# Substitutions in a minibinder against SixA

The starting design is a 94-residue minibinder that lays its fourth helix, with help from its first, against the phosphohistidine phosphatase SixA from Actinomycetota. All structures and binding effects here come from computation rather than experiment.

Target sequence: MQLYLVRHAEATPGDPDELRPLSDEGREQARELGERLRADGVAPDVVLTSPLLRARETGEALARATGARYEADARLAPGATVETVKEAVSGRGERVVVVGHQPDCGRIAATLGGGEEPRFPAAGMVVLQL

Starting design: QPNLDVVELTPQQQEAIQKIIDAYPELLAKVQKSFKENGLVPSPEFKRELEENADLYFLWLVFGHAAKRAIERTGAKGFELRLKGRTIEVELIQ

Predicted starting complex, target first:
């Protein structure tokens, strides 16, 4: 299966952290990423997100652009690992988008790819095989 | 009466919480009960529920942040969240 590992788009600062929404730039980043996935013919079976608002908003934009369903998964909250991601995506299809956080995304990608940790800008994406 | 710490939220934050509570009102009750009975340290049963339900986990994180702030303020017996169209009060274990 293919894992599309996404760092949430740019969020506004604020309290509480869990409720930081996307900034205007973050909303545009998420929209652009979603359009790129659609234009590339990526049809995810599902978009899974961290429970935090900024990840939910990012995932919603990706789901809307690609026609996929989206849902949050507690295992994708900050502190996610290769193991928790594998559990979350198990049985969810051949192409699964996961919206999570740094530094988790970089660490997961390095572990699965067997190499150096890739750069993960806001709304950055790495495609991995599970 | 008891002093409740008031948590200030932006309209967008209020809407995010309200959306979950409107869809799943039973989750609000579960989180309120957990804080009233167990404070900041959830029971083993509730911890398992958090692992299985991302919306419950989200509410628990948000309310947990508010609870910690209320505990840090001497004399507070809990906190309240002001949402569009309602106020949610949460008592903390004493």
């Amino acid at each position: 299966m293919q894992l599309y590992l996404v760092r949430h788009a740019e969020a506004t600062p604020g309290d509480p952290d869990e409720l930081r929404p996307l900034s205007d730039e973050g909303r545009e980043q998420a929209r652009e990423l979603g359009e790129r996935l659609r234009a590339d013919g990526v049809a995810p079976d599902v978009v899974l997100t961290s429970p935090l608002l900024r990840a939910r908003e990012t995932g919603e934009a990706l789901a809307r652009a690609t026609g996929a369903r989206y849902e949050a998964d507690a295992r994708l909250a900050p502190g996610a690992t290769v193991e928790t991601v594998k559990e979350a995506v198990s049985g969810r299809g051949e192409r699964v988008v996961v919206v999570g956080h740094q530094p988790d995304c970089g660490r997961i990608a390095a572990t699965l790819g067997g190499g150096e940790e890739p750069r993960f800008p806001a709304a950055g994406m790495v495609v991995l095989q599970l | 009466q008891p002093n409740l710490d008031v948590v200030e939220l932006t309209p967008q934050q209020q809407e995010a919480i309200q959306k979950i509570i409107d869809a799943y009102p039973e989750l609000l009750a579960k989180v309120q009960k957990s804080f009233k009975e167990n404070g900041l340290v959830p029971s083993p049963e509730f911890k398992r529920e958090l692992e299985e339900n991302a919306d419950l986990y989200f509410l628990w994180l948000v309310f947990g942040h508010a609870a910690k702030r209320a505990i840090e303020r001497t004399g507070a017996k809990g906190f309240e969240l002001r949402l569009k169209g309602r106020t949610i009060e949460v008592e903390l274990i004493q």

Along the binder's fourth helix, Ala54 nestles against target Pro51, Ala72, Asp73 and Ala74. Its backbone hydrogen-bonds to target Arg56, which also forms a salt bridge with binder Asp55. Binder Tyr57 rests on target Pro51 and Ala77. Farther along, the helix meets a target loop: binder Phe58 and Val62 touch its Leu19, Leu61 its Glu18, and His65 its Pro16. From the first helix, binder Gln13 hydrogen-bonds to the backbone of target Leu19. Each variant alters the binder and is compared with the baseline, the best design so far.

1. What happens if we change phenylalanine 58 to tryptophan and leucine 61 to tyrosine? Predicted binding stays about the same. Trp58 keeps target Leu19, touches Pro51 and hydrogen-bonds to the Glu18 backbone, while Tyr61 still leans on Glu18. Binder Gln13 loses its hydrogen bond, perhaps cancelling the gain.

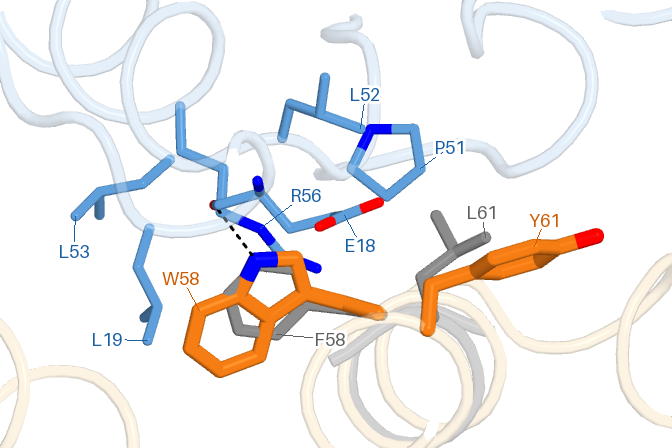
Phenylalanine 58 to tryptophan and leucine 61 to tyrosine, with old side chains gray, new ones orange, and target residues, including Glu18, Leu19 and Pro51, blue. Here and below, any dashes link polar atoms that lie close in one sampled model; the discussion ignores those that don't recur across predictions.

2. How does the first helix take glutamine 13 to arginine with isoleucine 17 to arginine? The pair is predicted to impair binding severely, and no reliable pose emerges. Gln13 holds target Leu19 in the baseline, while Ile17 has no steady contact. Two long, charged side chains may suit that hydrophobic neighbor poorly.

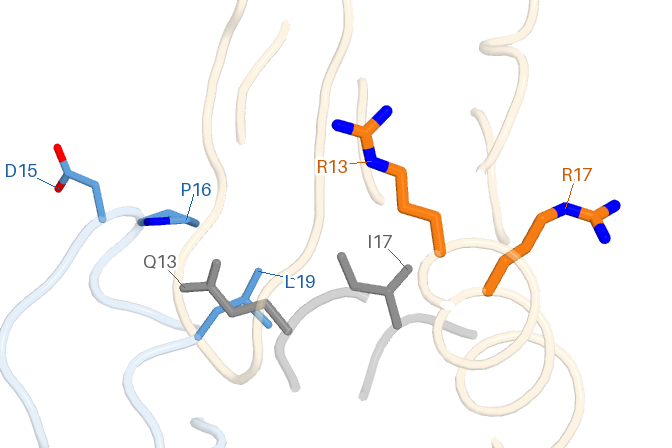
Glutamine 13 to arginine and isoleucine 17 to arginine, overlaid on the baseline pose near target Asp15, Pro16 and Leu19.

3. What about alanine 54 to leucine with valine 62 to leucine? This variant is predicted to impair binding greatly, leaving the binder's placement uncertain. Both original residues already touch the target, around Pro51 and Leu19 respectively, so extra bulk at either could push the helix away.

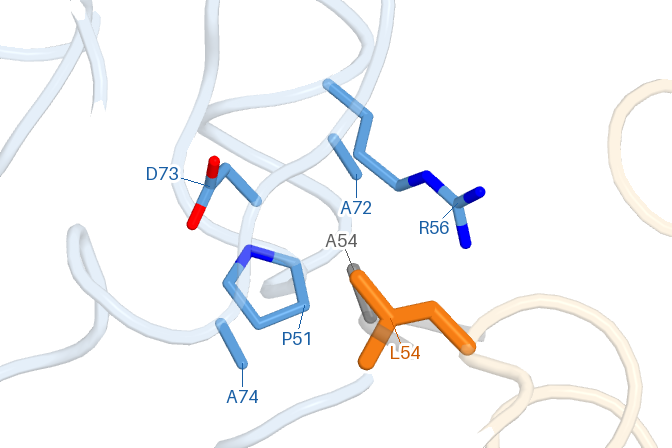
Alanine 54 to leucine, beside target Pro51, Arg56 and Ala72 through Ala74.

4. What does phenylalanine 58 to aspartate do? It is predicted to impair binding sharply. The ring covers target Leu19, whereas the aspartate variant finds no convincing pose. Burying a negative charge against a leucine, close to target Glu18, is probably costly.

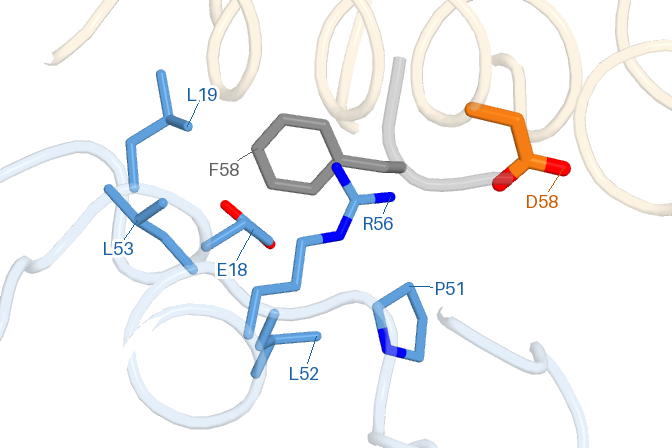
Phenylalanine 58 to aspartate, near target Glu18, Leu19 and Leu53.

5. And valine 62 to arginine, one turn along? This too is predicted to impair binding heavily. No dependable complex remains to inspect, but a long, charged side chain seems a poor replacement for valine's compact contact with target Leu19.

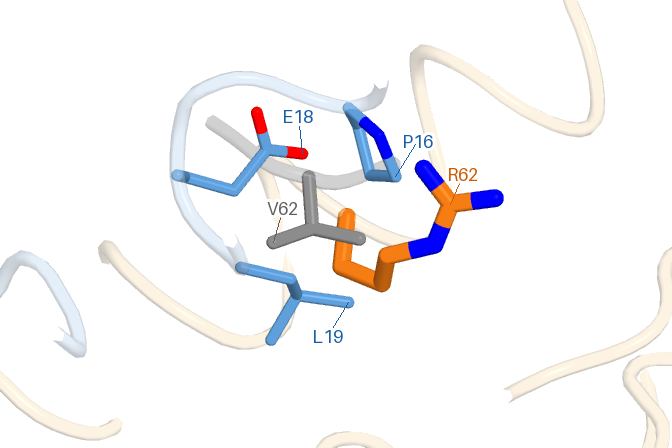
Valine 62 to arginine, near target Pro16, Glu18 and Leu19.

6. What follows from tyrosine 57 to threonine with leucine 61 to arginine? Together they are predicted to impair binding. Thr57 gives up target Ala77 and only grazes Pro51 and Ala74. Arg61 lies against target Glu18 as leucine does, without gaining a salt bridge. Either substitution could be responsible.

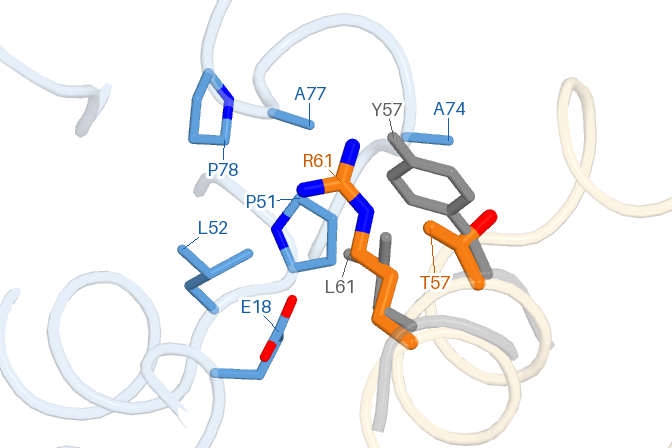
Tyrosine 57 to threonine and leucine 61 to arginine, with target Glu18, Pro51, Ala74 and Ala77.

7. How does alanine 54 to leucine fare alone? It is predicted to impair binding drastically, again without a trustworthy pose. Alanine's methyl group fits among target Pro51, Ala72, Asp73 and Ala74, and there is probably no room for leucine while the backbone stays within reach of target Arg56.

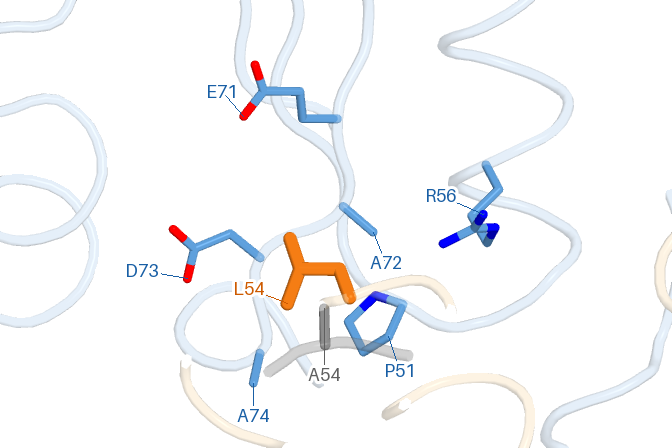
Alanine 54 to leucine, with target Pro51, Arg56 and Glu71 through Ala74.

8. What comes of isoleucine 93 to alanine, in the third strand? Binding is predicted to change little. Neither side chain steadily meets the target. Binder His65 picks up a hydrogen bond to target Asp15, but the starting design remains the baseline.

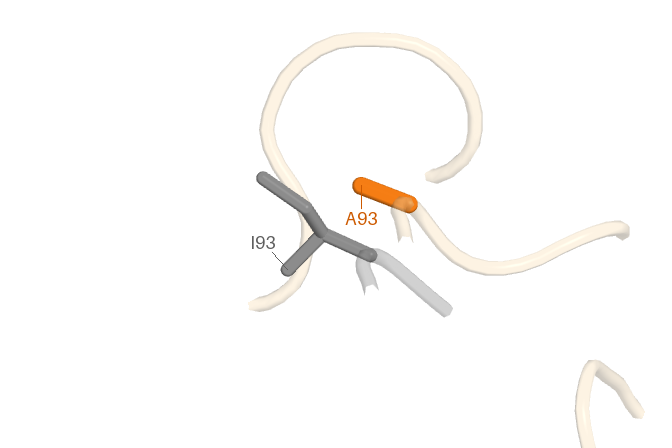
Isoleucine 93 to alanine, with no target residue near enough to draw.

9. Where does histidine 65 to serine take us? It is predicted to improve binding greatly. Histidine's contact with target Pro16 gives way to a hydrogen bond with target Glu18, although binder Ala54 loses touch with target Pro51. A short hydroxyl side chain seems well placed for that glutamate. This variant becomes the baseline.

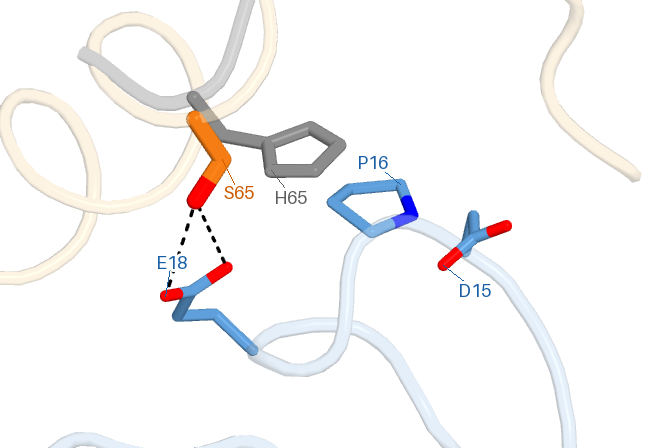
Histidine 65 to serine, beside target Asp15, Pro16 and Glu18.

10. What if we add alanine 16 to valine and phenylalanine 58 to leucine? The pair is predicted to improve binding, and both carry forward. On the first helix, Val16 keeps alanine's contact with target Leu53 and adds Leu19. Phe58, in the Ser65 baseline, touches target Glu18, Leu19, Pro51, Leu52, Leu53 and Arg56; leucine keeps Glu18 and Leu19. Binder Leu9 also reaches target Pro16, and Ala54 regains target Pro51. The hydrophobic surfaces may fit better overall, though neither substitution can be credited alone.

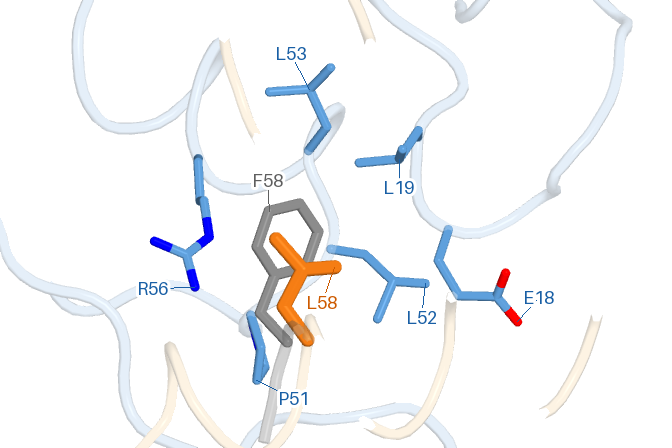
Phenylalanine 58 to leucine, near target Glu18, Leu19, Pro51 and Leu53.

11. How does serine 65 to arginine compare? It is predicted to impair binding. Arginine replaces the hydrogen bond to target Glu18 with a salt bridge and touches Pro16, but binder Val16 loses target Leu19. As with histidine, the larger side chain may disturb the fit.

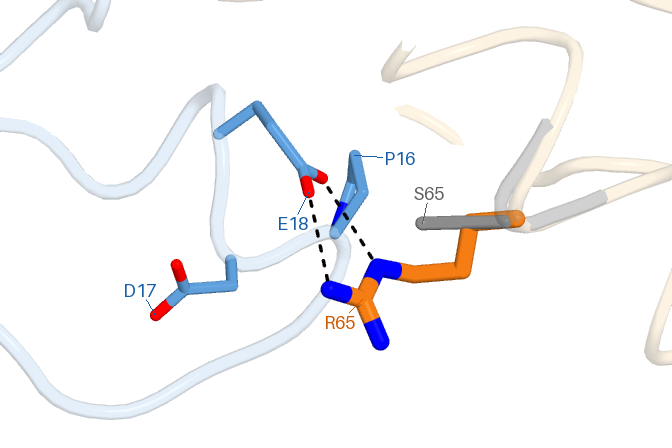
Serine 65 to arginine, beside target Pro16, Asp17 and Glu18.

12. What does tyrosine 57 to threonine do by itself? Predicted binding is essentially unchanged, so the baseline stands. Threonine keeps target Pro51 but loses Ala74 and Ala77, while binder Leu58 gains contact with that proline. The aromatic ring appears dispensable here.

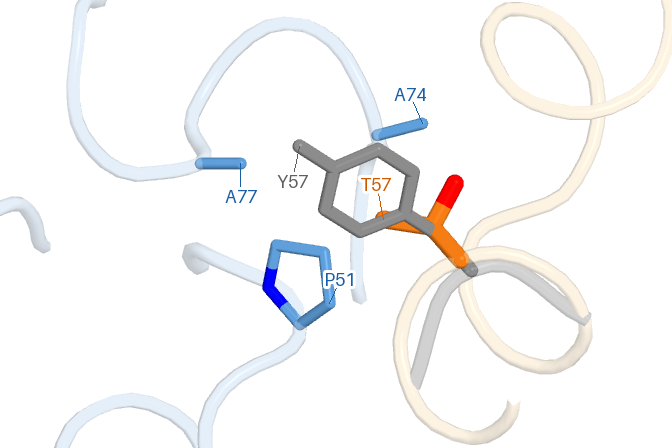
Tyrosine 57 to threonine, facing target Pro51, Ala74 and Ala77.

13. What happens when glutamine 12 to glutamate accompanies serine 65 to arginine? The combination is predicted to impair binding. On the first helix, Glu12 loses glutamine's contact with target Pro21 and its hydrogen bond to target Glu57, possibly through charge repulsion. Arg65 again pairs with target Glu18 as binder Val16 loses target Leu19, so the glutamate's own cost is unclear.

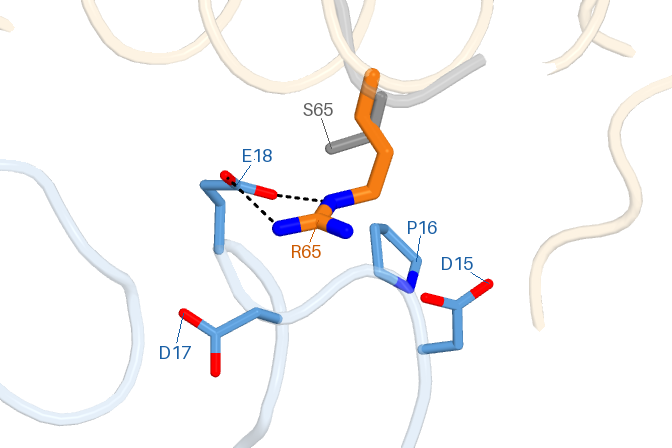
Serine 65 to arginine, alongside target Asp15 through Glu18.

14. How about glutamine 12 to tryptophan with alanine 54 to serine? These are predicted to impair binding severely, with no credible pose. Tryptophan may disrupt the contacts with target Pro21 and Glu57, or serine's hydroxyl may sit badly in the tight space by target Pro51 and Ala72. We cannot separate the two.

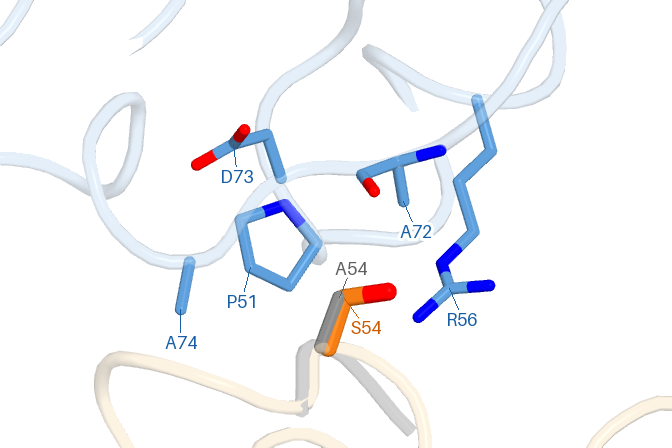
Alanine 54 to serine, overlaid on the baseline pose near target Pro51, Arg56 and Ala72.

15. What should we expect from glutamine 32 to leucine with tyrosine 57 to threonine? This variant is predicted to improve binding and becomes the baseline. Thr57 keeps target Pro51 and Ala74 but loses Ala77, binder Leu58 reaches target Pro51, and binder Arg69 gains a salt bridge to target Asp15. Since threonine alone is neutral, Leu32 or the combination seems to matter. Yet position 32, on the second helix, has no steady target contact before or after, so the contacts leave its role unexplained.

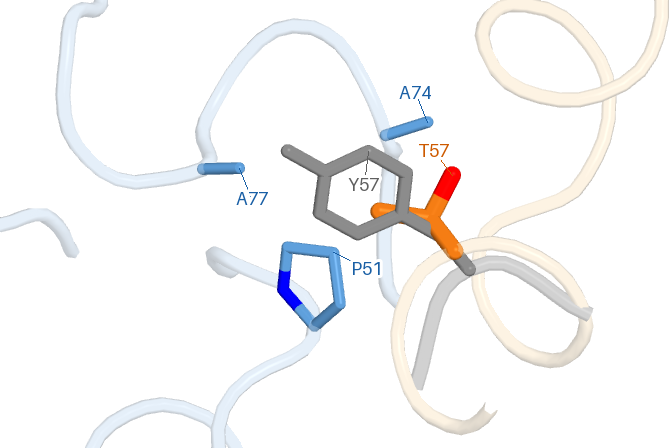
Tyrosine 57 to threonine, next to target Pro51, Ala74 and Ala77.

16. What is the effect of asparagine 53 to aspartate, in the loop before the fourth helix? Predicted binding holds about level, and the baseline stays. Both residues merely brush target Ala74, so the new charge probably has little to act on.

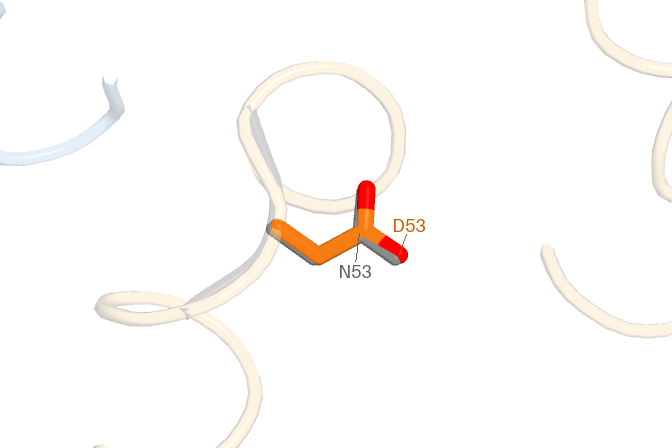
Asparagine 53 to aspartate, with no target residue close enough to show.

17. Suppose we combine alanine 54 to arginine and leucine 61 to arginine? They are predicted to impair binding greatly, and the binder cannot be placed reliably. Leu61 normally rests on target Glu18, and Ala54 against target Pro51, Ala72 and Asp73. Given leucine's result at position 54, crowding there is the likelier cause.

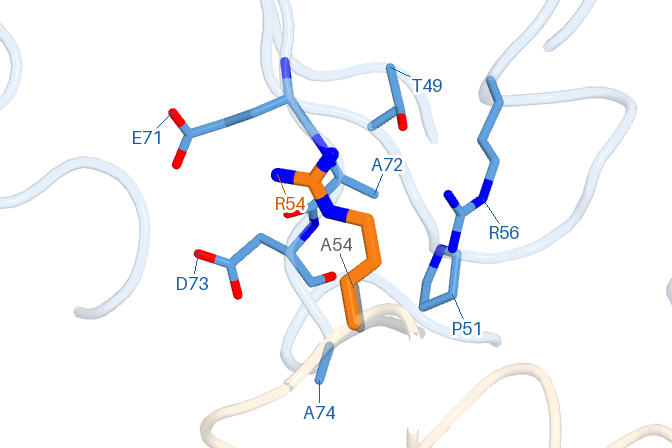
Alanine 54 to arginine, overlaid on the baseline pose near target Pro51, Arg56, Ala72 and Asp73.

18. What does glutamate 51 to lysine bring to the third helix? It is predicted to leave binding much the same, and it is not kept. Glutamate skims target Ala74 and Arg75, whereas lysine forms a salt bridge with target Glu87. At the interface's edge, water may compete away most of that benefit.

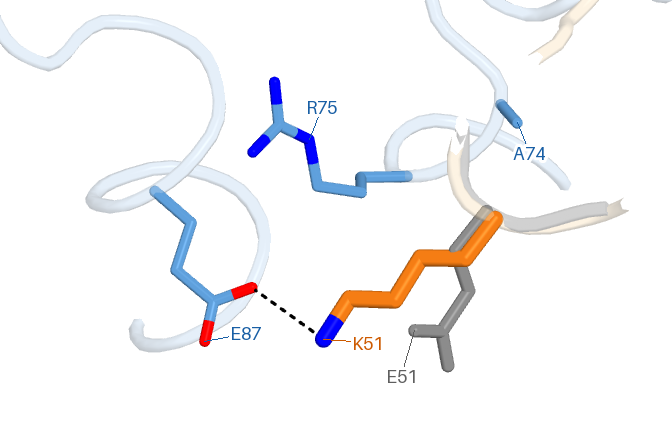
Glutamate 51 to lysine, with target Ala74, Arg75 and Glu87.

The best design overall is variant 15, carrying alanine 16 to valine, glutamine 32 to leucine, tyrosine 57 to threonine, phenylalanine 58 to leucine and histidine 65 to serine. Together these are predicted to improve binding greatly over the start, with a confidently modelled interface.

Final design: QPNLDVVELTPQQQEVIQKIIDAYPELLAKVLKSFKENGLVPSPEFKRELEENADLTLLWLVFGSAAKRAIERTGAKGFELRLKGRTIEVELIQ

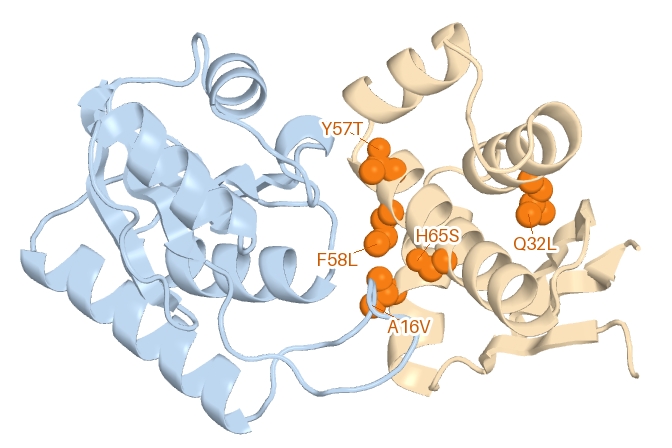
The whole final complex, with the target pale blue, the binder pale orange, and side chains that differ from the start as orange spheres.

What, then, does SixA want from a binder? The predictions favor a closely seated fourth helix, with tiny Ala54 beside target Pro51 and Asp55 paired with target Arg56. They favor moderate hydrophobic side chains around target Glu18, Leu19 and Leu53, supplied by binder Val16, Ile17, Leu58, Leu61 and Val62. Polar contacts secure the target loop: binder Gln13 to its backbone, small Ser65 to its Glu18, and Arg69 to its Asp15. Binder position 57 accepts tyrosine or threonine. The predictions argue against bulk at binder positions 54 and 65, against aspartate at 58 or arginine at 62, and against assuming that an added salt bridge outweighs a close fit.